Designing a minibinder against dynein light chain roadblock-type 2

The surface our binder covers has three parts: an exposed strand edge, a greasy patch of sheet beside the target's first helix, and the hydrophobic side of another helix. The target is dynein light chain roadblock-type 2 from Caligus. Every structure and binding change here is a computed prediction, not an observation.

The target sequence: MMLVEEMEEKFNRIVSHTRNEDVLGGLIIDEEGSVIKSSLDNKLTETYADFLAELVGSARKLFKNIEDDVTFLRYSTKKFNVMIALDKNFLFIVLTSSYIVASN

The starting binder, 89 residues long: DADELLEALLKAAGASEPRLRIIIILKRADDPDDIVERIEIIFSPKNKDPAILRKIARQLIKHLPGYDDDDYDALIRIEKEPPPKKDDD

Folding the sequences together gives this model.
Amino acid sequence: MMLVEEMEEKFNRIVSHTRNEDVLGGLIIDEEGSVIKSSLDNKLTETYADFLAELVGSARKLFKNIEDDVTFLRYSTKKFNVMIALDKNFLFIVLTSSYIVASN
Amino acid sequence: DADELLEALLKAAGASEPRLRIIIILKRADDPDDIVERIEIIFSPKNKDPAILRKIARQLIKHLPGYDDDDYDALIRIEKEPPPKKDDD
């Protein structure tokens, strides 16, 4: 289990390590959706925390049925792009500028 | 850049190897060029059966806000997680 201070240091490094993407902010939440750390304003924090915890929870439940672990999820729409690194007890979330790239 | 950010996030989460990536692309049913959403999931597979993985992907799509089988088409791909090396030009 990673300590909260250790998670915050890694989160800060990740958010500052961008060269080609506009990072809009970051968020650390627990698996129940409780906010541990956020660089977003309170309204955005609450909105993303609730939605993303539900989405990740659904994915984890589905993969648990086949005894697999989800480690990363990216969710992109025309309005936003979010990348989520899943730890055992926490979600590391990075929100970036929105784009959708067609796949061949 | 995007690959560096992905690698940093996976290291922070303590990701294990080997890994697979499921890619889900949602398009409007009445406009196949109109990609509305894209979901990527990376996981450490204990089960590599593509049929089971596609079934899980279809079940996850039903949890997306506003999704409706009549309004959207889903394309599902399963790939090995690419290495952090430079690709071909």
């Amino acid at each position: 289990m990673m300590l909260v201070e250790e998670m915050e240091e890694k989160f800060n490094r990740i958010v500052s390590h961008t060269r080609n993407e506009d990072v809009l902010g970051g968020l650390i939440i627990d698996e129940e959706g409780s906010v541990i750390k956020s660089s977003l304003d309170n309204k955005l924090t609450e909105t993303y925390a609730d939605f993303l915890a539900e989405l990740v929870g659904s994915a984890r439940k589905l993969f648990k049925n086949i005894e697999d672990d989800v480690t990363f999820l990216r969710y992109s729409t025309k309005k936003f792009n979010v990348m989520i690194a899943l730890d055992k007890n926490f979600l590391f979330i990075v929100l970036t500028s929105s784009y959708i790239v067609a796949s061949n | 850049d995007a690959d560096e950010l992905l690698e940093a996030l996976l290291k922070a989460a303590g990701a294990s190897e080997p890994r697979l990536r499921i890619i889900i692309i949602l398009k409007r049913a009445d406009d196949p060029d109109d990609i509305v959403e894209r979901i990527e999931i990376i996981f450490s597979p204990k089960n590599k059966d593509p049929a089971i993985l596609r079934k899980i992907a279809r079940q996850l799509i039903k949890h997306l806000p506003g999704y409706d089988d009549d309004d959207y088409d889903a394309l599902i791909r399963i790939e090995k997680e690419p290495p952090p090396k430079k690709d071909d030009d």

At the outset, the binder's second strand pairs with the target's edge from Asp69 to Ser76. Its first helix lies over the target's Ile14, Phe72 and Ala85, and its second meets the target's Leu62, Phe63 and Ile66. Each step alters the baseline, meaning the best design so far. Changed residues are always the binder's, and the partners they touch are the target's.

Step 1. For Ala13Leu, Ile35Ala and Glu40Ala, the predicted outcome is a loss of affinity. On the second strand, Ala40 keeps the backbone hydrogen bond to Arg74 but gives up glutamate's salt bridge and packing there. Loop residue Ala35 no longer reaches Ile100, while Leu13 touches only Ala85, as alanine did. The two shortened side chains are the likely cost, and we keep the starting design.

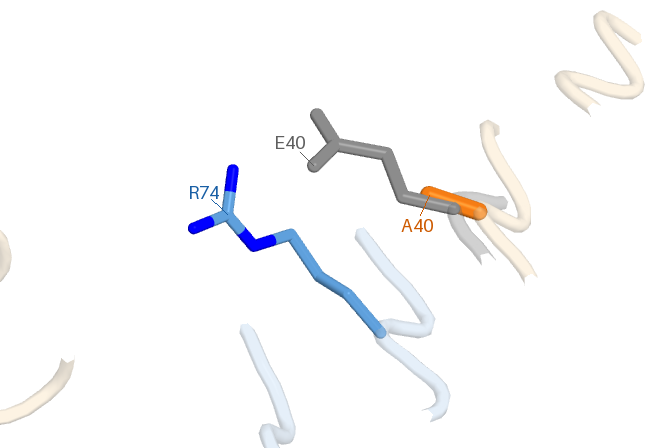
Glu40Ala beside Arg74, with the old side chain gray, the new one orange and target residues blue. Only one of the repeated predictions is pictured each time, with dashes for its possible hydrogen bonds; the discussion ignores those that don't recur across predictions.

Step 2. Checked in silico, Leu10Phe, Pro45Ile and Lys46Gln look like a downgrade. Phe10, in the first helix, rests on Phe72 just as leucine did. In the loop after the second strand, Ile45 gains contact with Asp68, but Gln46 loses lysine's packing on Glu67 and its hydrogen bond to Asp68. Removing a positive charge beside these acids may hurt, as may losing proline's stiffness.

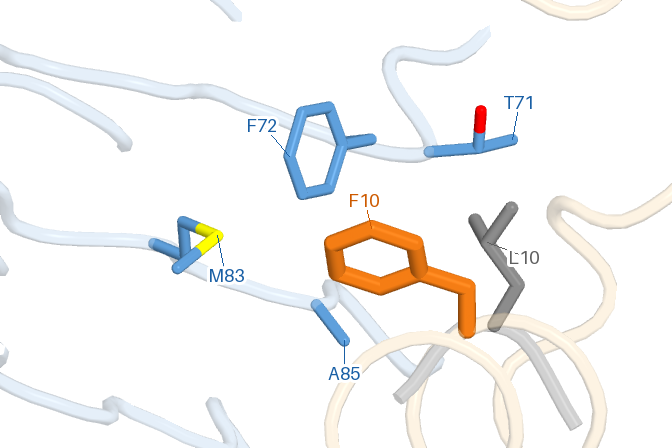
Leu10Phe with the target's Thr71, Phe72, Met83 and Ala85.

Step 3. Introducing Leu5Tyr, Val36Tyr and Ser44His is expected to lower binding. Tyr5 leaves Met83 for Ile14 and Thr18, and the binder's neighboring Leu9 loses Val94. Tyr36 stays marginal, while His44 keeps its backbone bond to Asp69 and adds Thr71. Perhaps the bulky ring at position 5 unsettles the first helix.

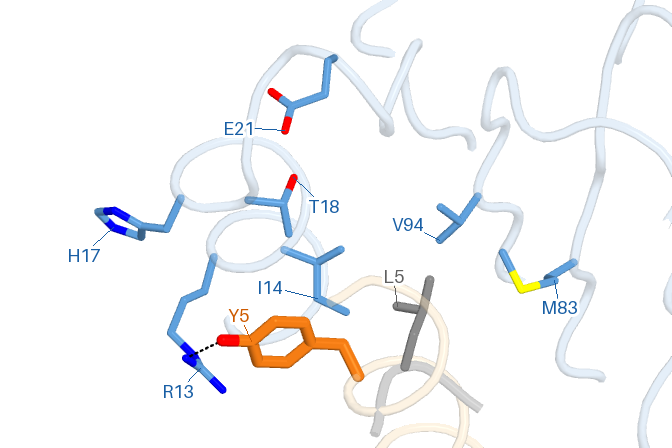
Leu5Tyr among the target's Ile14, Thr18, Met83 and Val94.

Step 4. With Leu6Met, Ala8Arg and Ala12Glu in the first helix, computed affinity roughly matches the baseline. Met6 still covers Phe72, and Arg8 reaches His17. Glu12, where alanine leaned on Lys10, makes a backbone hydrogen bond with that residue, forms a salt bridge with Arg13 and touches Ile14. Exposed charge pairs compete with water, which may be why they buy so little. We carry none forward.

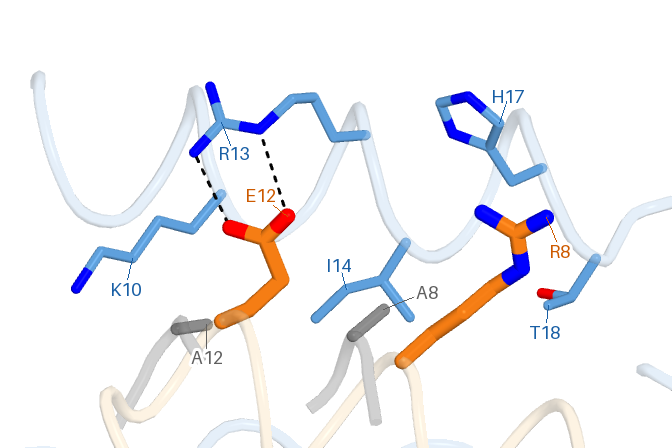
Ala12Glu and Ala8Arg facing the target's Lys10, Arg13, Ile14 and His17.

Step 5. The Glu4Trp and Ile41Leu variant will presumably bind on par with the baseline. Trp4 finds no stable partner, so its large ring goes unused. On the pairing strand, Leu41 trades Phe63 and Val70 for Leu73, apparently an even exchange of hydrophobic contacts. The baseline stays.

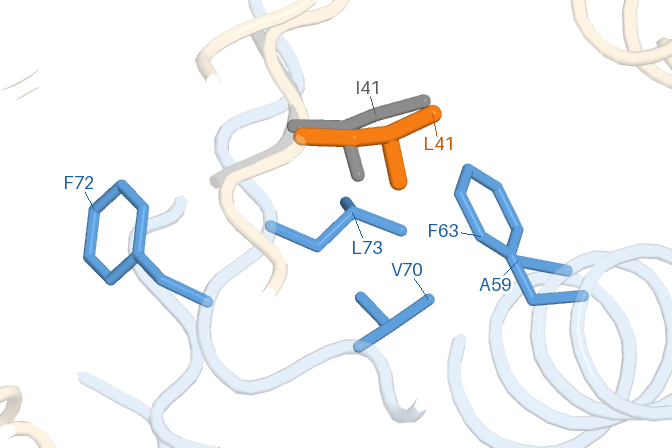
Ile41Leu near the target's Phe63, Val70 and Leu73.

Step 6. In silico, Ile39Val, Ile41Gly and Phe43Ile should lower affinity. All three shrink side chains along the pairing strand. Val39 keeps Tyr75, and Ile43 keeps Phe63 while swapping Asp68 for Asp69 and Val70. Gly41, though, has nothing to set against Phe63 and Val70. Glycine probably leaves a hole and loosens the strand, although it is not tested alone.

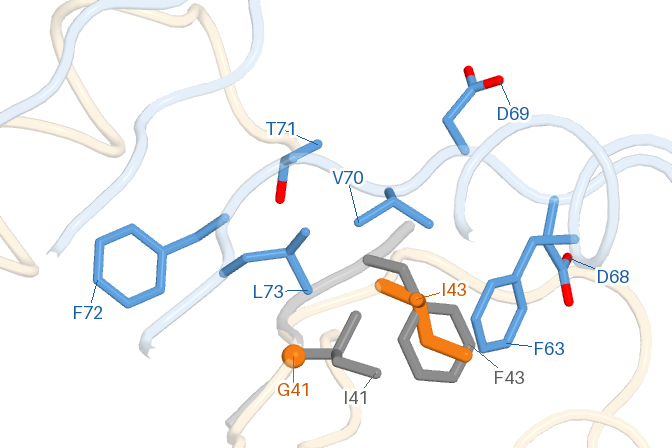
Phe43Ile and Ile41Gly with the target's Phe63, Val70 and Leu73.

Step 7. For Asp1Glu and Ile56Leu, the prediction is essentially no change in affinity. In the second helix, Leu56 meets the same Leu62, Phe63 and Ile66 as isoleucine, so either shape seems to serve. Glu1, at the chain's tip, approaches the like-charged Asp22 without evident cost. Neither is kept.

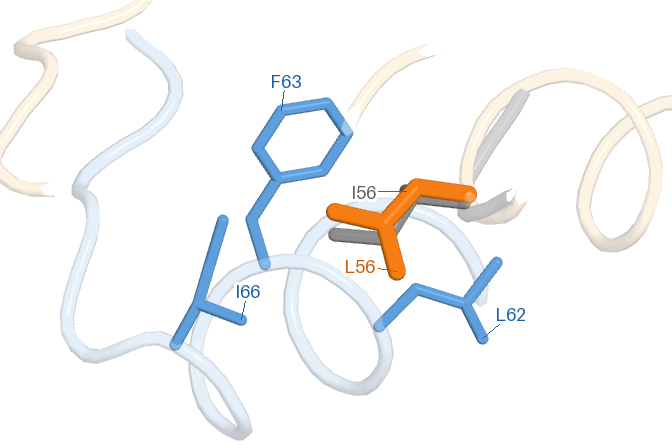
Ile56Leu against the target's Leu62, Phe63 and Ile66.

Step 8. Modelled together, Val36Pro, Glu37Arg and Arg77Asn look like a wash. Despite the reversed charge, Arg37 keeps glutamate's hydrogen bond to Tyr75 and its packing on Tyr75 and Thr77, suggesting that reach matters more than charge here. Positions 36 and 77 were only grazing the target. The binder's Asp34 loses its salt bridge to Lys78, with no net penalty. The baseline holds.

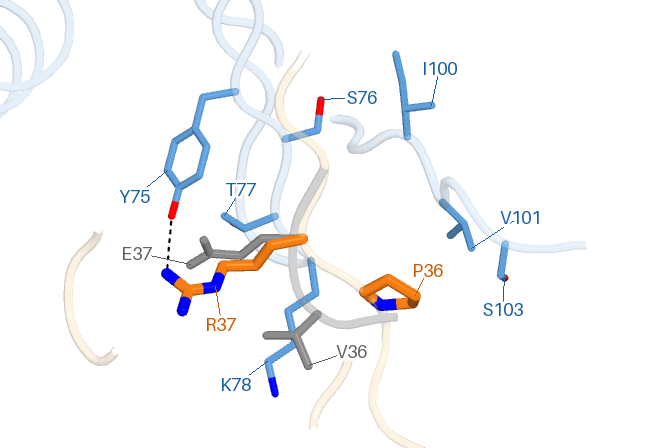
Glu37Arg and Val36Pro beside the target's Tyr75, Ser76, Thr77 and Lys78.

Step 9. Introducing Ala15Gln, Ser44Lys and Asn47Arg is predicted to leave binding intact. Gln15, in the loop after the first helix, and Lys44 both gain contact with Thr71, while Arg47 drops asparagine's hydrogen bond to Asp68. Position 44 still binds Asp69 through its backbone, which may explain its tolerance. Nothing is carried forward.

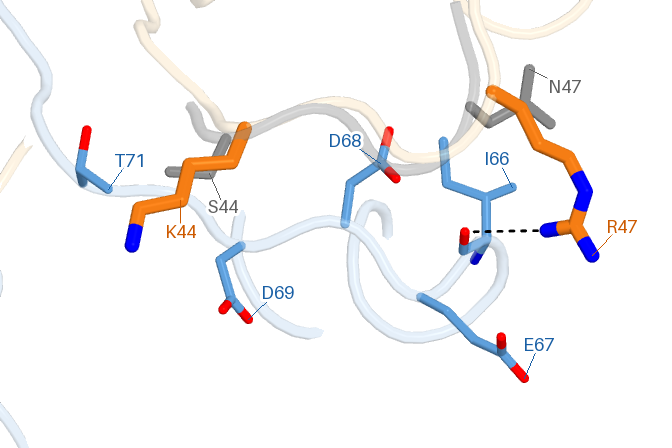
Ser44Lys and Asn47Arg near the target's Asp68, Asp69 and Thr71.

Step 10. With Ala12Leu and Ile41Val, predicted affinity rises above the baseline. Alanine at 12 touched only Lys10, whereas leucine reaches into a hydrophobic pocket of Met7, Phe11, Ile14 and Phe92. Val41, a branched residue well suited to strands, retains Phe63 and Val70 and adds Leu73. Filling the pocket is the likelier source of the gain, though the two are not separated. Both enter the baseline.

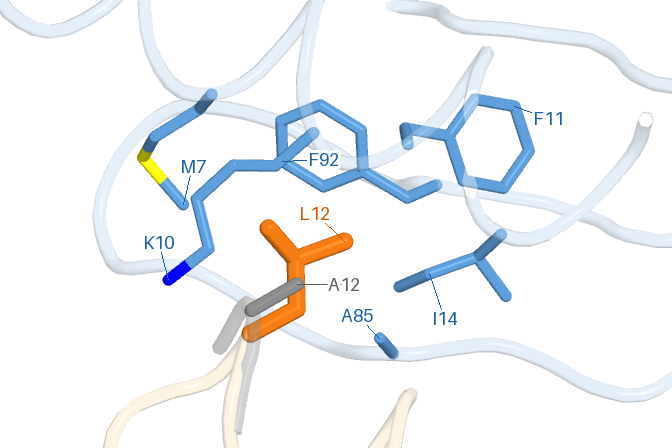
Ala12Leu among the target's Met7, Phe11, Ile14 and Phe92.

Step 11. The Glu17Lys and Arg38Ile variant will presumably bind about as well as this baseline. Loop position 17 stays clear of the target with either charge. Ile38 preserves the backbone bond to Ser76 and adds packing on Tyr99 and Ile100. That tail of the target may be too mobile to reward it, and we keep neither change.

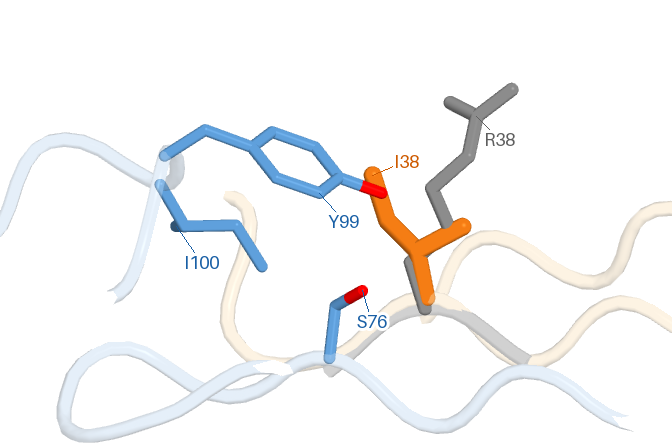
Arg38Ile with the target's Ser76, Tyr99 and Ile100.

Step 12. In silico, Ala15Gln and Ile22Thr should lower affinity sharply. Gln15 touches Thr71, as alanine does in this baseline, and it was tolerated in step 9. Suspicion therefore falls on the first strand, where Ile22 rested on Phe63 and threonine hardly reaches it. A smaller, polar side chain here may weaken both the interface and the binder's own core.

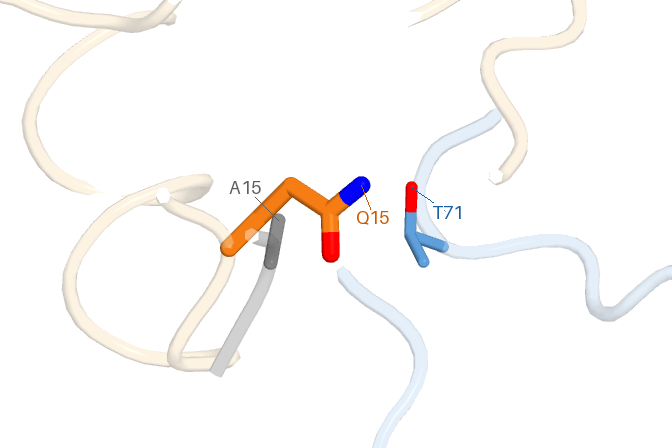
Ala15Gln next to the target's Thr71.

Step 13. For Ala13Val, Ile39Leu and Lys48Ser, the predicted outcome is a gain of affinity. Val13 keeps Ala85 and exchanges Thr71 for Leu86 and Asp87, contacts that leucine did not make in step 1. Leu39 keeps Tyr75 and shifts from Leu73 to Leu55, which the binder's His63 now touches too. Position 48 has no lasting contact either way. A closer hydrophobic fit at 13, 39 or both is plausible, and all three join the baseline.

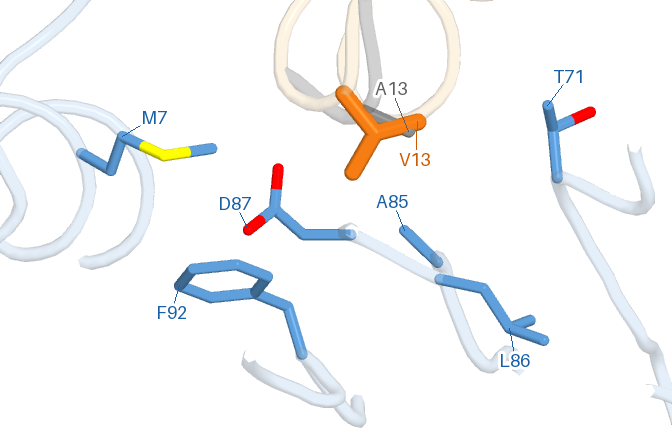
Ala13Val near the target's Thr71, Ala85, Leu86 and Asp87.

Step 14. Checked by computation, Leu9Phe, Leu12Met and Ile56Thr look like a downgrade. Phe9 trades Met83 for Ile14 and Phe72, Met12 keeps leucine's pocket and adds Lys10, and Thr56 retains Leu62, Phe63 and Ile66. These contacts alone don't explain the loss. Threonine's hydroxyl may sit poorly among greasy partners, or the larger residues may displace the first helix. Both Val13 and Leu39 of the binder also lose a contact gained in step 13.

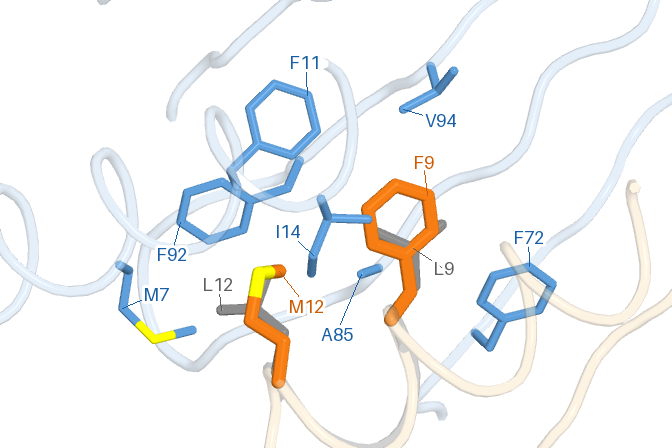
Leu9Phe and Leu12Met with the target's Met7, Phe11, Ile14, Phe72 and Phe92.

Step 15. Introducing Leu12Asp and Arg77Asp is expected to weaken binding. Asp12 abandons the hydrophobic pocket and touches only Lys10, while the binder's nearby Leu5, Ala8 and Leu9 each lose a contact. On the third strand, Asp77 loses arginine's hydrogen bond to the backbone of Asn104. Glutamate at 12 was tolerated when it replaced alanine, so the cost here probably lies in giving up leucine's packing.

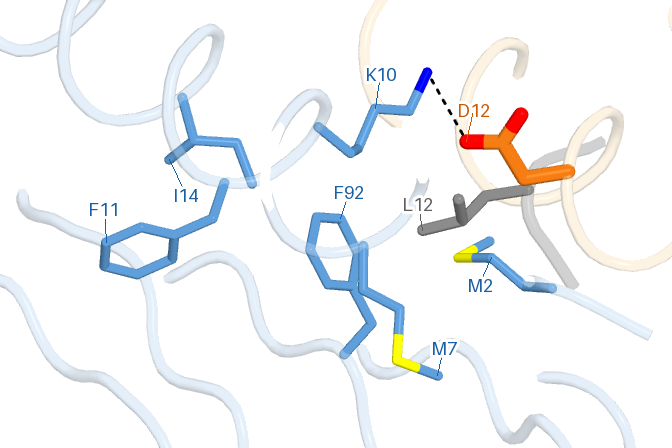
Leu12Asp by the target's Met7, Lys10, Phe11, Ile14 and Phe92.

Step 16. With Ala2Asn, Asp34Val and Ser44Asn, computed affinity stays about level with the baseline. Asn2, at the start of the first helix, gains a hydrogen bond to Asn20 and packing on Met83. Val34 forfeits the salt bridge to Lys78, and Asn44 keeps the backbone bond to Asp69. These peripheral trades seem to be minor or to cancel, and none is kept.

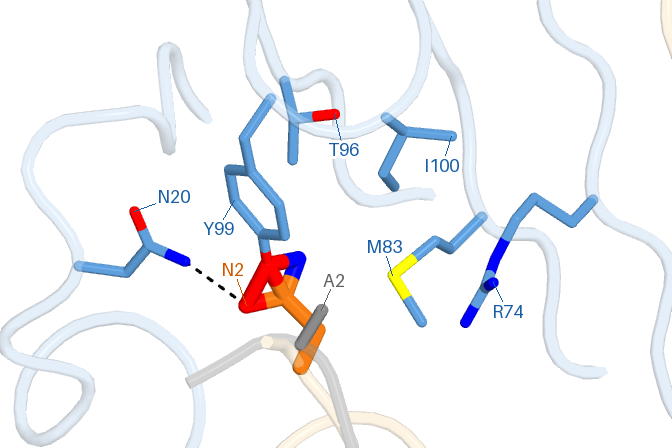
Ala2Asn near the target's Asn20, Arg74 and Met83.

The best design is the one from step 13, carrying Ala12Leu, Ala13Val, Ile39Leu, Ile41Val and Lys48Ser. Its interface is modelled with confidence, and it is predicted to bind far better than the start.

Its sequence: DADELLEALLKLVGASEPRLRIIIILKRADDPDDIVERLEVIFSPKNSDPAILRKIARQLIKHLPGYDDDDYDALIRIEKEPPPKKDDD

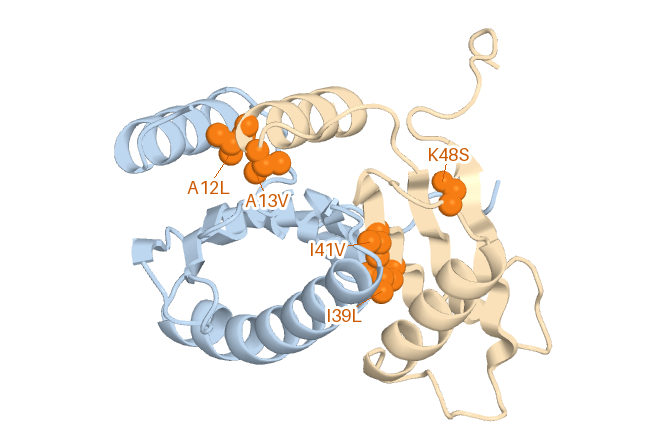
The whole final complex, with the target pale blue, the binder pale orange and side chains that differ from the start as orange spheres.

So what does this target want? Since changes came in groups, each assignment is an inference. The predictions favor a strand paired along the target's edge, with aliphatic side chains at binder positions 39 and 41 and with Glu40 facing the target's Arg74. In the first helix, they favor leucine at 12 for the pocket by the target's Phe11 and Phe92, a compact valine at 13, and leucines over aromatic rings at 5, 9 and 10. The target's Phe63 appears to want hydrophobic cover from binder positions 22, 41, 43 and 56.

The predictions give little reward for extra polar contacts at the rim, and they tolerate variety at binder positions 34, 37, 38 and 44. They argue against glycine in the pairing strand, a charge in place of the binder's Leu12, and small polar residues at 56 or, above all, 22.